Our target is a Streptococcus protein annotated as a diadenosine tetraphosphate (Ap4A) hydrolase of the HIT family, with this sequence: MSDCIFCKIISGEIPASKVYEDDQVLAFLDITQVTKGHTLVVPKKHYRNVLDMDKEAAATLFSVVPTIARQLKEKLGASGLNIVNNNEEAAGQTVFHTHIHLLPRFNNQDGLSIQFKANDPDFPALAQLAQELYLGE

We start from an 89-residue minibinder: GGSAEEEREKRELTRAFLIQLLYAQQAASPLANKKPEEVEEIFREAYEKLEKLRRVVSEEEYQRNKRMLDEAYERFRRRVREQEERERQ

Predicted starting complex, target first:
Amino acid sequence: MSDCIFCKIISGEIPASKVYEDDQVLAFLDITQVTKGHTLVVPKKHYRNVLDMDKEAAATLFSVVPTIARQLKEKLGASGLNIVNNNEEAAGQTVFHTHIHLLPRFNNQDGLSIQFKANDPDFPALAQLAQELYLGE
Amino acid sequence: GGSAEEEREKRELTRAFLIQLLYAQQAASPLANKKPEEVEEIFREAYEKLEKLRRVVSEEEYQRNKRMLDEAYERFRRRVREQEERERQ
Repeated sequence: MSDCIFCKIISGEIPASKVYEDDQVLAFLDITQVTKGHTLVVPKKHYRNVLDMDKEAAATLFSVVPTIARQLKEKLGASGLNIVNNNEEAAGQTVFHTHIHLLPRFNNQDGLSIQFKANDPDFPALAQLAQELYLGE
Repeated sequence: GGSAEEEREKRELTRAFLIQLLYAQQAASPLANKKPEEVEEIFREAYEKLEKLRRVVSEEEYQRNKRMLDEAYERFRRRVREQEERERQ
């Protein structure tokens, strides 16, 4: 049973404008077209987000991303491209099936704004945080 | 019983609802940068389509679809409330 809207796209219950498909991955256009060519790349198997994926599934998903991204940039004449993956509501996830956004950029001619407020460096605090977060001994 | 015409109507109304729900979920993303009132209208249309669907699906199917929509709407409303609180500080 699936209450997932992307699973319904994968099964064909809902139509989508597909730009790539193989046995494990589907890519299709986002309806809202945040920038022209805005594409979603999704695993066909349902995972809530990247934090729920095993190593092999994550590698398979990302393995096609460069090819699709390059084709989008070239075909649309884009000046650049953002790759965005939001995990959980706090990071902006609104559909809970893993998806990678490919967002072609057109210098100052697109509607996408990504804003960060950088802090001044605190190198002792940074060193302590890195020690706490290290994935080793 | 259901006729061929009733089954076609069920499929069409279900598809229309699911497409509107998909739009609502994508429009609610911070990436879409839509004004809250625009997203609210998209959800309102989804609720309208859900009620039309109620006439042709089982109560179980209706409740399942309603849960999907309610959860998406609740997340959107929570985000709006949190943004308004930050702007007041």

The site is built largely from the target's loops. Near its N-terminus, I5, F6, I9, I14 and P15 offer a hydrophobic surface, with D3, K8 and E13 nearby. One stretch runs from D30 to V34, another from E89 to F96, and a strand contributes H101. The binder meets this site with its first helix, the loop that follows, and its third helix.

All the structures and binding effects we will discuss come from computation, and none has been measured. Each variant is made from the best design so far, the current lead, and compared with it.

We begin with S29D, and computed binding goes up. This residue lies in the loop just after the binder's first helix. Serine only grazes the target's G92 and T94, and aspartate does the same while also coming close to H101. A carboxylate might be comfortable near a histidine, or it might steady the binder's own loop, but such faint contacts do not settle the reason. We carry D29 forward in the current lead.

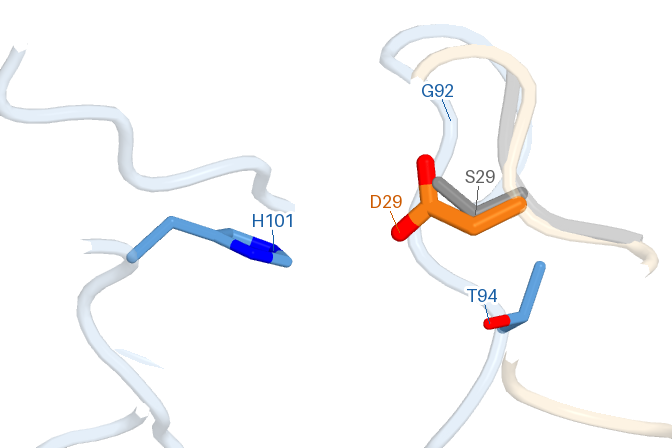
S29D beside the target's G92, T94 and H101, with the old side chain in gray, the new one in orange and target residues in blue. In every panel, a dashed line is a polar contact in that particular model; some don't hold up in repeat predictions, and the text doesn't count them.

Further along that loop, A32H comes out behind in the prediction. Alanine sits lightly against the target's T32 and V34, whereas histidine presses against both and forms a hydrogen bond with T32. Elsewhere, though, the binder's I19 loses the target's P15, its Q25 loses a hydrogen bond to the T94 backbone, and its Q26 loses D30. The bulky ring probably shifts the first helix, costing more than it gains locally. Alanine stays.

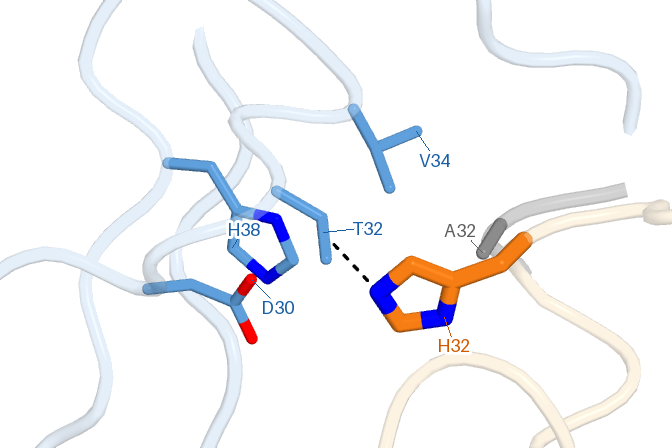
A32H with the target's D30, T32, V34 and H38.

With K52R, predicted affinity is essentially unchanged. Position 52 is in the binder's second helix, where neither lysine nor arginine makes lasting contact with the target. The positive charge is preserved too, so there is little for the interface to notice. We keep lysine.

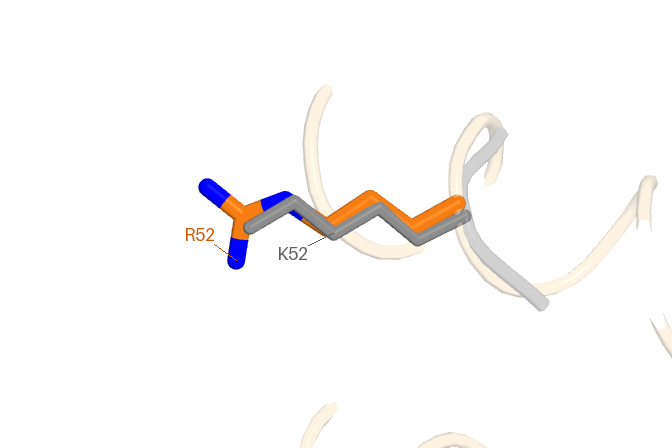
K52R, with no target residue near enough to be drawn.

R15M leaves computed binding about where it was. In the binder's first helix, arginine rests against the target's P15, and methionine takes over that contact. This suggests that the proline ring is served by the nonpolar length of the side chain and that the charge matters little. The current lead retains R15.

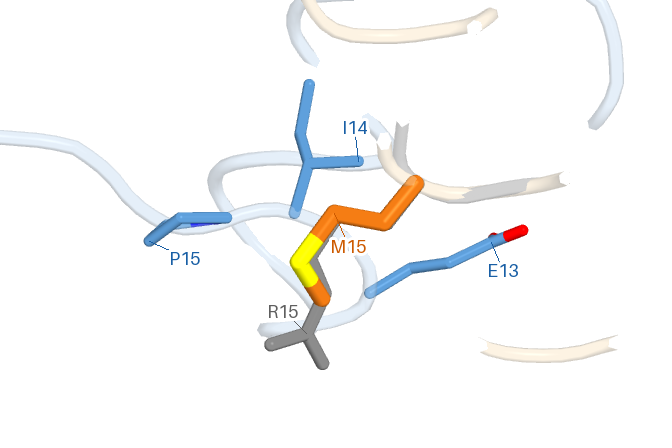
R15M next to the target's E13, I14 and P15.

Next is K10R, which draws level with the current lead in the prediction. This position comes early in the first helix, and neither side chain holds a contact with the target. The binder's R78 does pick up packing against the target's E89, but with no evident benefit, and the edit is not kept.

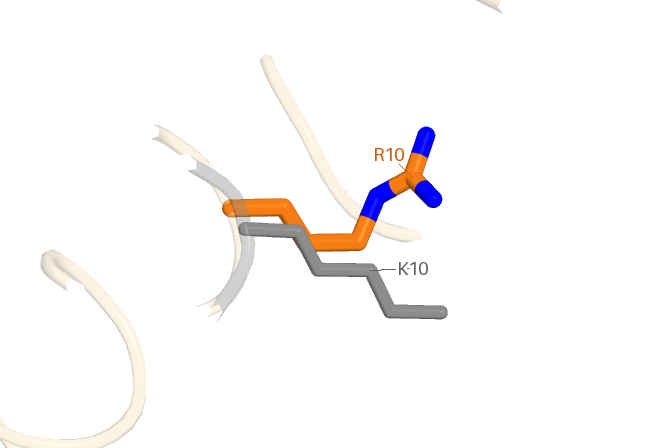
K10R, which has no target residue close enough to show.

In the third helix, R67H makes no appreciable difference to predicted affinity. Arginine forms a salt bridge with the target's D3, while the shorter, mostly neutral histidine has no steady partner. So a salt bridge disappears at no clear cost, perhaps because water competes well for charges at the edge of an interface. R67 remains.

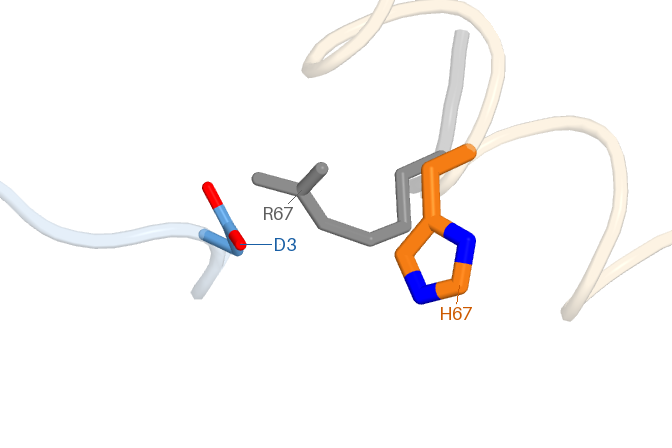
R67H and the target's D3.

Now Q25L, in the first helix, and the modelled interface improves. Glutamine lies against the target's V95 and makes hydrogen bonds to T94 through both its backbone and its side chain. Leucine gives up the side-chain bond, keeps the backbone bond and the V95 contact, and also reaches the target's I5. The likely lesson is that a hydrophobic group spanning I5 and V95 is worth more here than an amide. L25 joins D29 in the current lead.

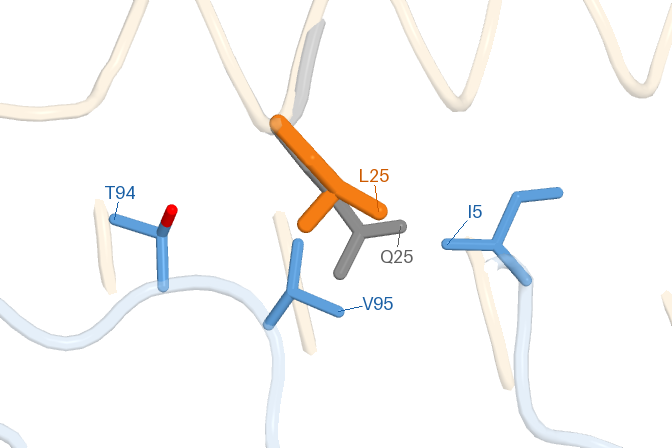
Q25L among the target's I5, T94 and V95.

At the same position, L25N is a poorer predicted binder. Asparagine preserves the backbone hydrogen bond to T94 and still touches V95, but the contact with I5 is gone. A new hydrogen bond from the binder's R75 to the T94 backbone does not make up the difference. Both amides tried here miss I5 and both trail leucine, which supports the hydrophobic reading. We stay with L25.

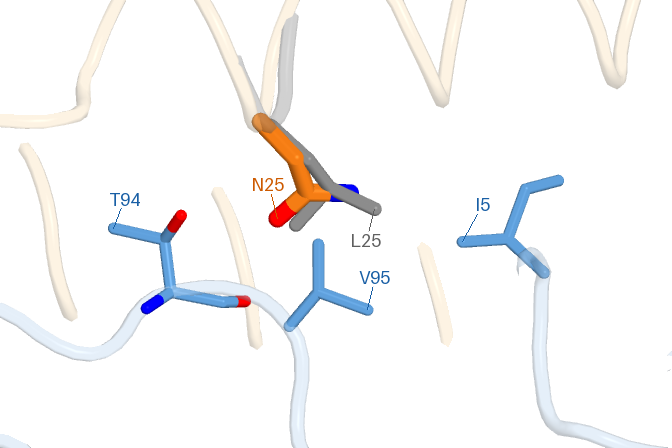
L25N with the target's I5, T94 and V95.

For A28Q, at the end of the first helix, predicted affinity falls. Alanine just brushes the target's T94, and glutamine settles against it more fully, but the binder's Y23 loses its contact with the target's I31. As at position 32, a larger side chain may be nudging the helix out of place, so alanine is kept.

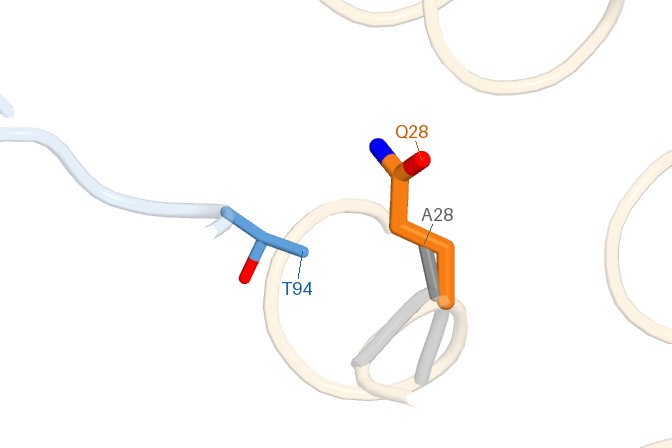
A28Q beside the target's T94.

When we make L21N, the modelled interface deteriorates. In the current lead, this first-helix leucine makes only glancing contact with the target's I5, and asparagine actually sits more closely against it. However, the binder's L22 loses the target's I9, and L25 loses I5. A polar group with a weaker taste for helices plausibly unsettles the surrounding hydrophobic cluster. L21 stays.

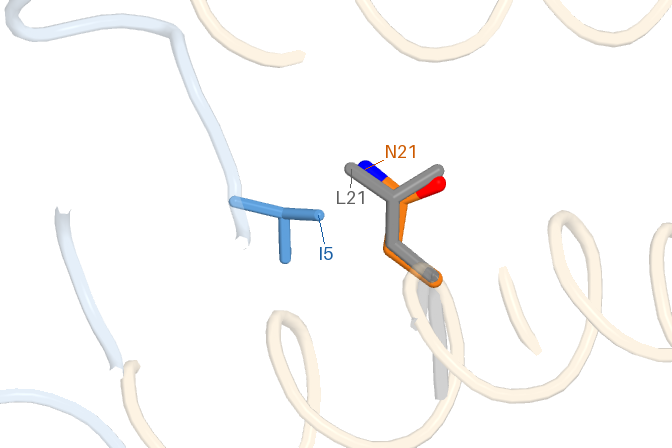
L21N next to the target's I5.

Back at position 15, R15K holds steady in the prediction. Lysine lies against the target's P15 just as arginine does. Arginine, methionine and lysine all have a long, flexible nonpolar stem, which seems to be enough here. Again we keep arginine.

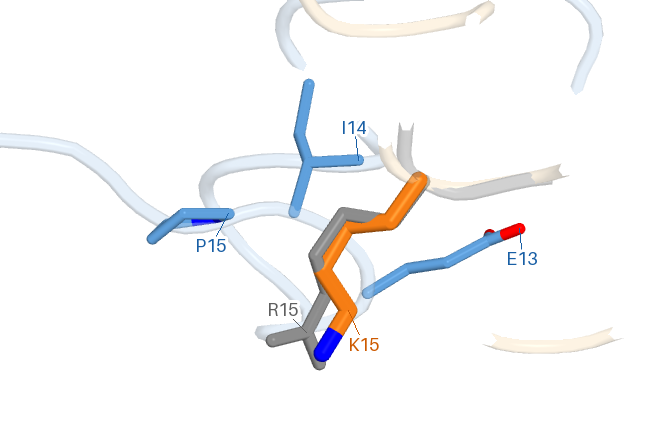
R15K with the target's E13, I14 and P15.

In the binder's loop, L31I gives much the same computed binding. Leucine contacts the target's H101, and isoleucine adds V84, L103 and L112 to that. The contacts do not explain why this broader hydrophobic footprint brings no gain, a reminder that touching more residues need not help. The current lead keeps leucine.

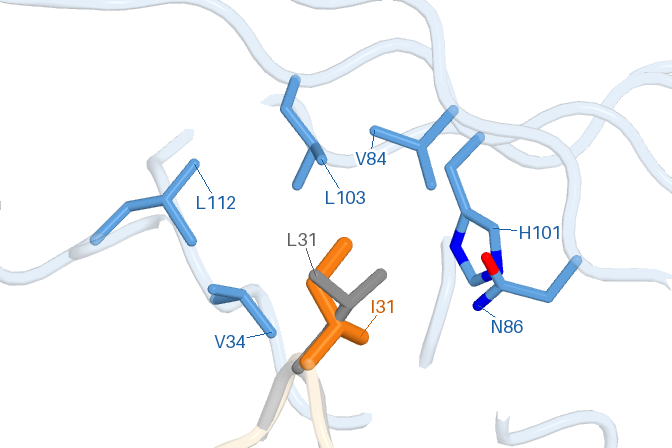
L31I among the target's V34, V84, N86, H101, L103 and L112.

With L18M, computed binding goes down. From the first helix, leucine nestles among the target's I5, K8, E13 and I14, whereas methionine holds only K8 and I14. The binder's L21 moves closer to I5, but L22 loses I9. Methionine is hydrophobic too, so shape is the probable issue: the branched leucine appears to fill this spot better than a flexible, unbranched chain. We keep L18.

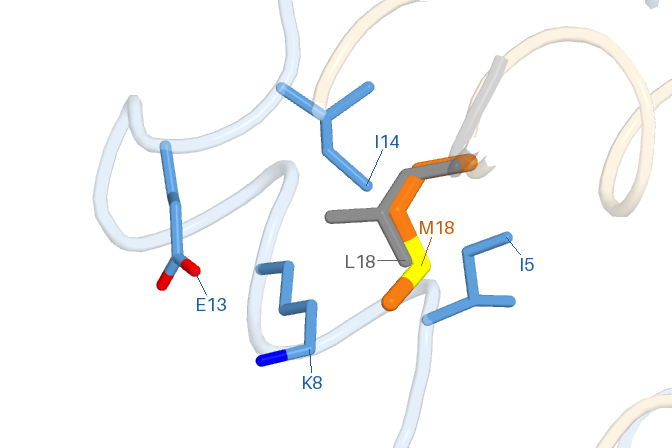
L18M with the target's I5, K8, E13 and I14.

A27P comes out far behind in the prediction. Alanine, late in the first helix, only skims the target's T32. With proline, the binder cannot be placed on the target with any confidence, so there are no new contacts to interpret. Proline lacks the backbone NH that a helix needs, and it probably distorts the very segment that carries much of the interface. Alanine is retained.

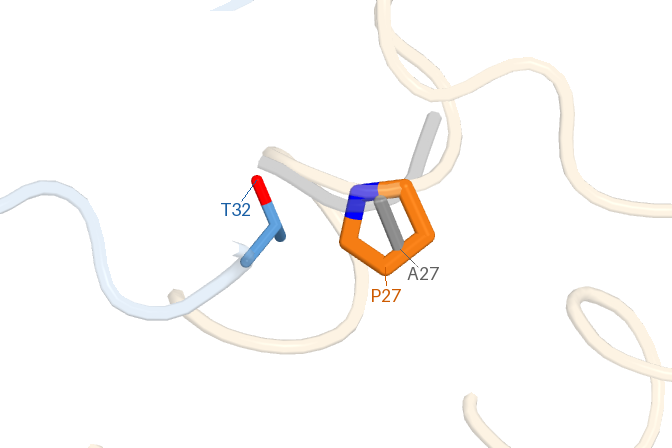
A27P near the target's T32.

Returning to position 18, L18Q lowers predicted affinity. Glutamine forms a hydrogen bond with the target's E13 and stays against I14, but gives up leucine's contacts with I5 and K8. Both replacements at this position lose I5, which suggests that leucine's fit there matters and that a polar bond is no substitute. L18 stays.

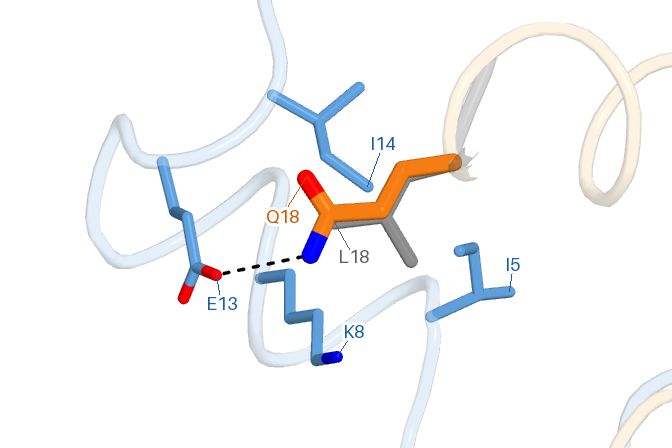
L18Q with the target's I5, K8, E13 and I14.

Q26L, also in the first helix, leaves the modelled interface about as good as before. Glutamine lies against the target's D30 and forms a hydrogen bond with the I31 backbone. Leucine trades these for nonpolar contacts with the target's F6 and I31, apparently an even exchange. The same substitution that helps one residue earlier is neutral here, and Q26 remains.

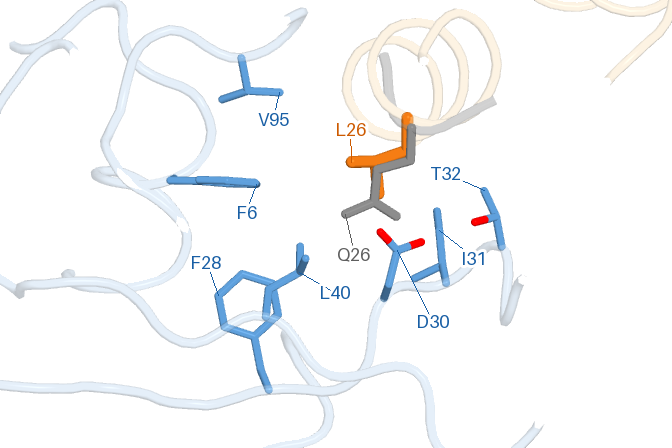
Q26L among the target's F6, F28, D30, I31, T32, L40 and V95.

The best design overall is therefore Q25L/S29D. It is a far better predicted binder than our starting point, and its interface is modelled with confidence. Here is its sequence: GGSAEEEREKRELTRAFLIQLLYALQAADPLANKKPEEVEEIFREAYEKLEKLRRVVSEEEYQRNKRMLDEAYERFRRRVREQEERERQ

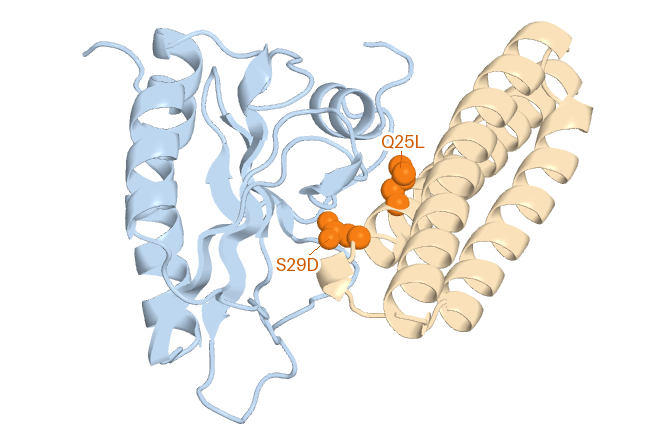
The whole final complex, with the target in pale blue, the binder in pale orange and the side chains changed by Q25L/S29D as orange spheres.

So what does this target want? Above all, the predictions favor a hydrophobic face on the binder's first helix. Leucine at 18 fits against the target's I5 and I14, and leucine at 25 spans I5 and V95 while its backbone bonds to T94. L21 seems to support this cluster. L22 contacts the target's I5, F6, I9 and I31, although we never vary it. In the following loop, aspartate is preferred to serine at 29, for reasons that remain uncertain.

Other binder positions are more forgiving in the predictions: 15 accepts several long side chains, 26 takes glutamine or leucine, 31 takes leucine or isoleucine, and 67 can do without its salt bridge. In the third helix, R64 and M68 meet the target's D3, and R75, R78 and R79 gather around E89, but their importance is untested.

The predictions favor keeping alanine at 27, 28 and 32. They argue against polar amides at 18, 21 and 25, methionine at 18, bulky side chains at 28 and 32 and, most strongly, proline at 27.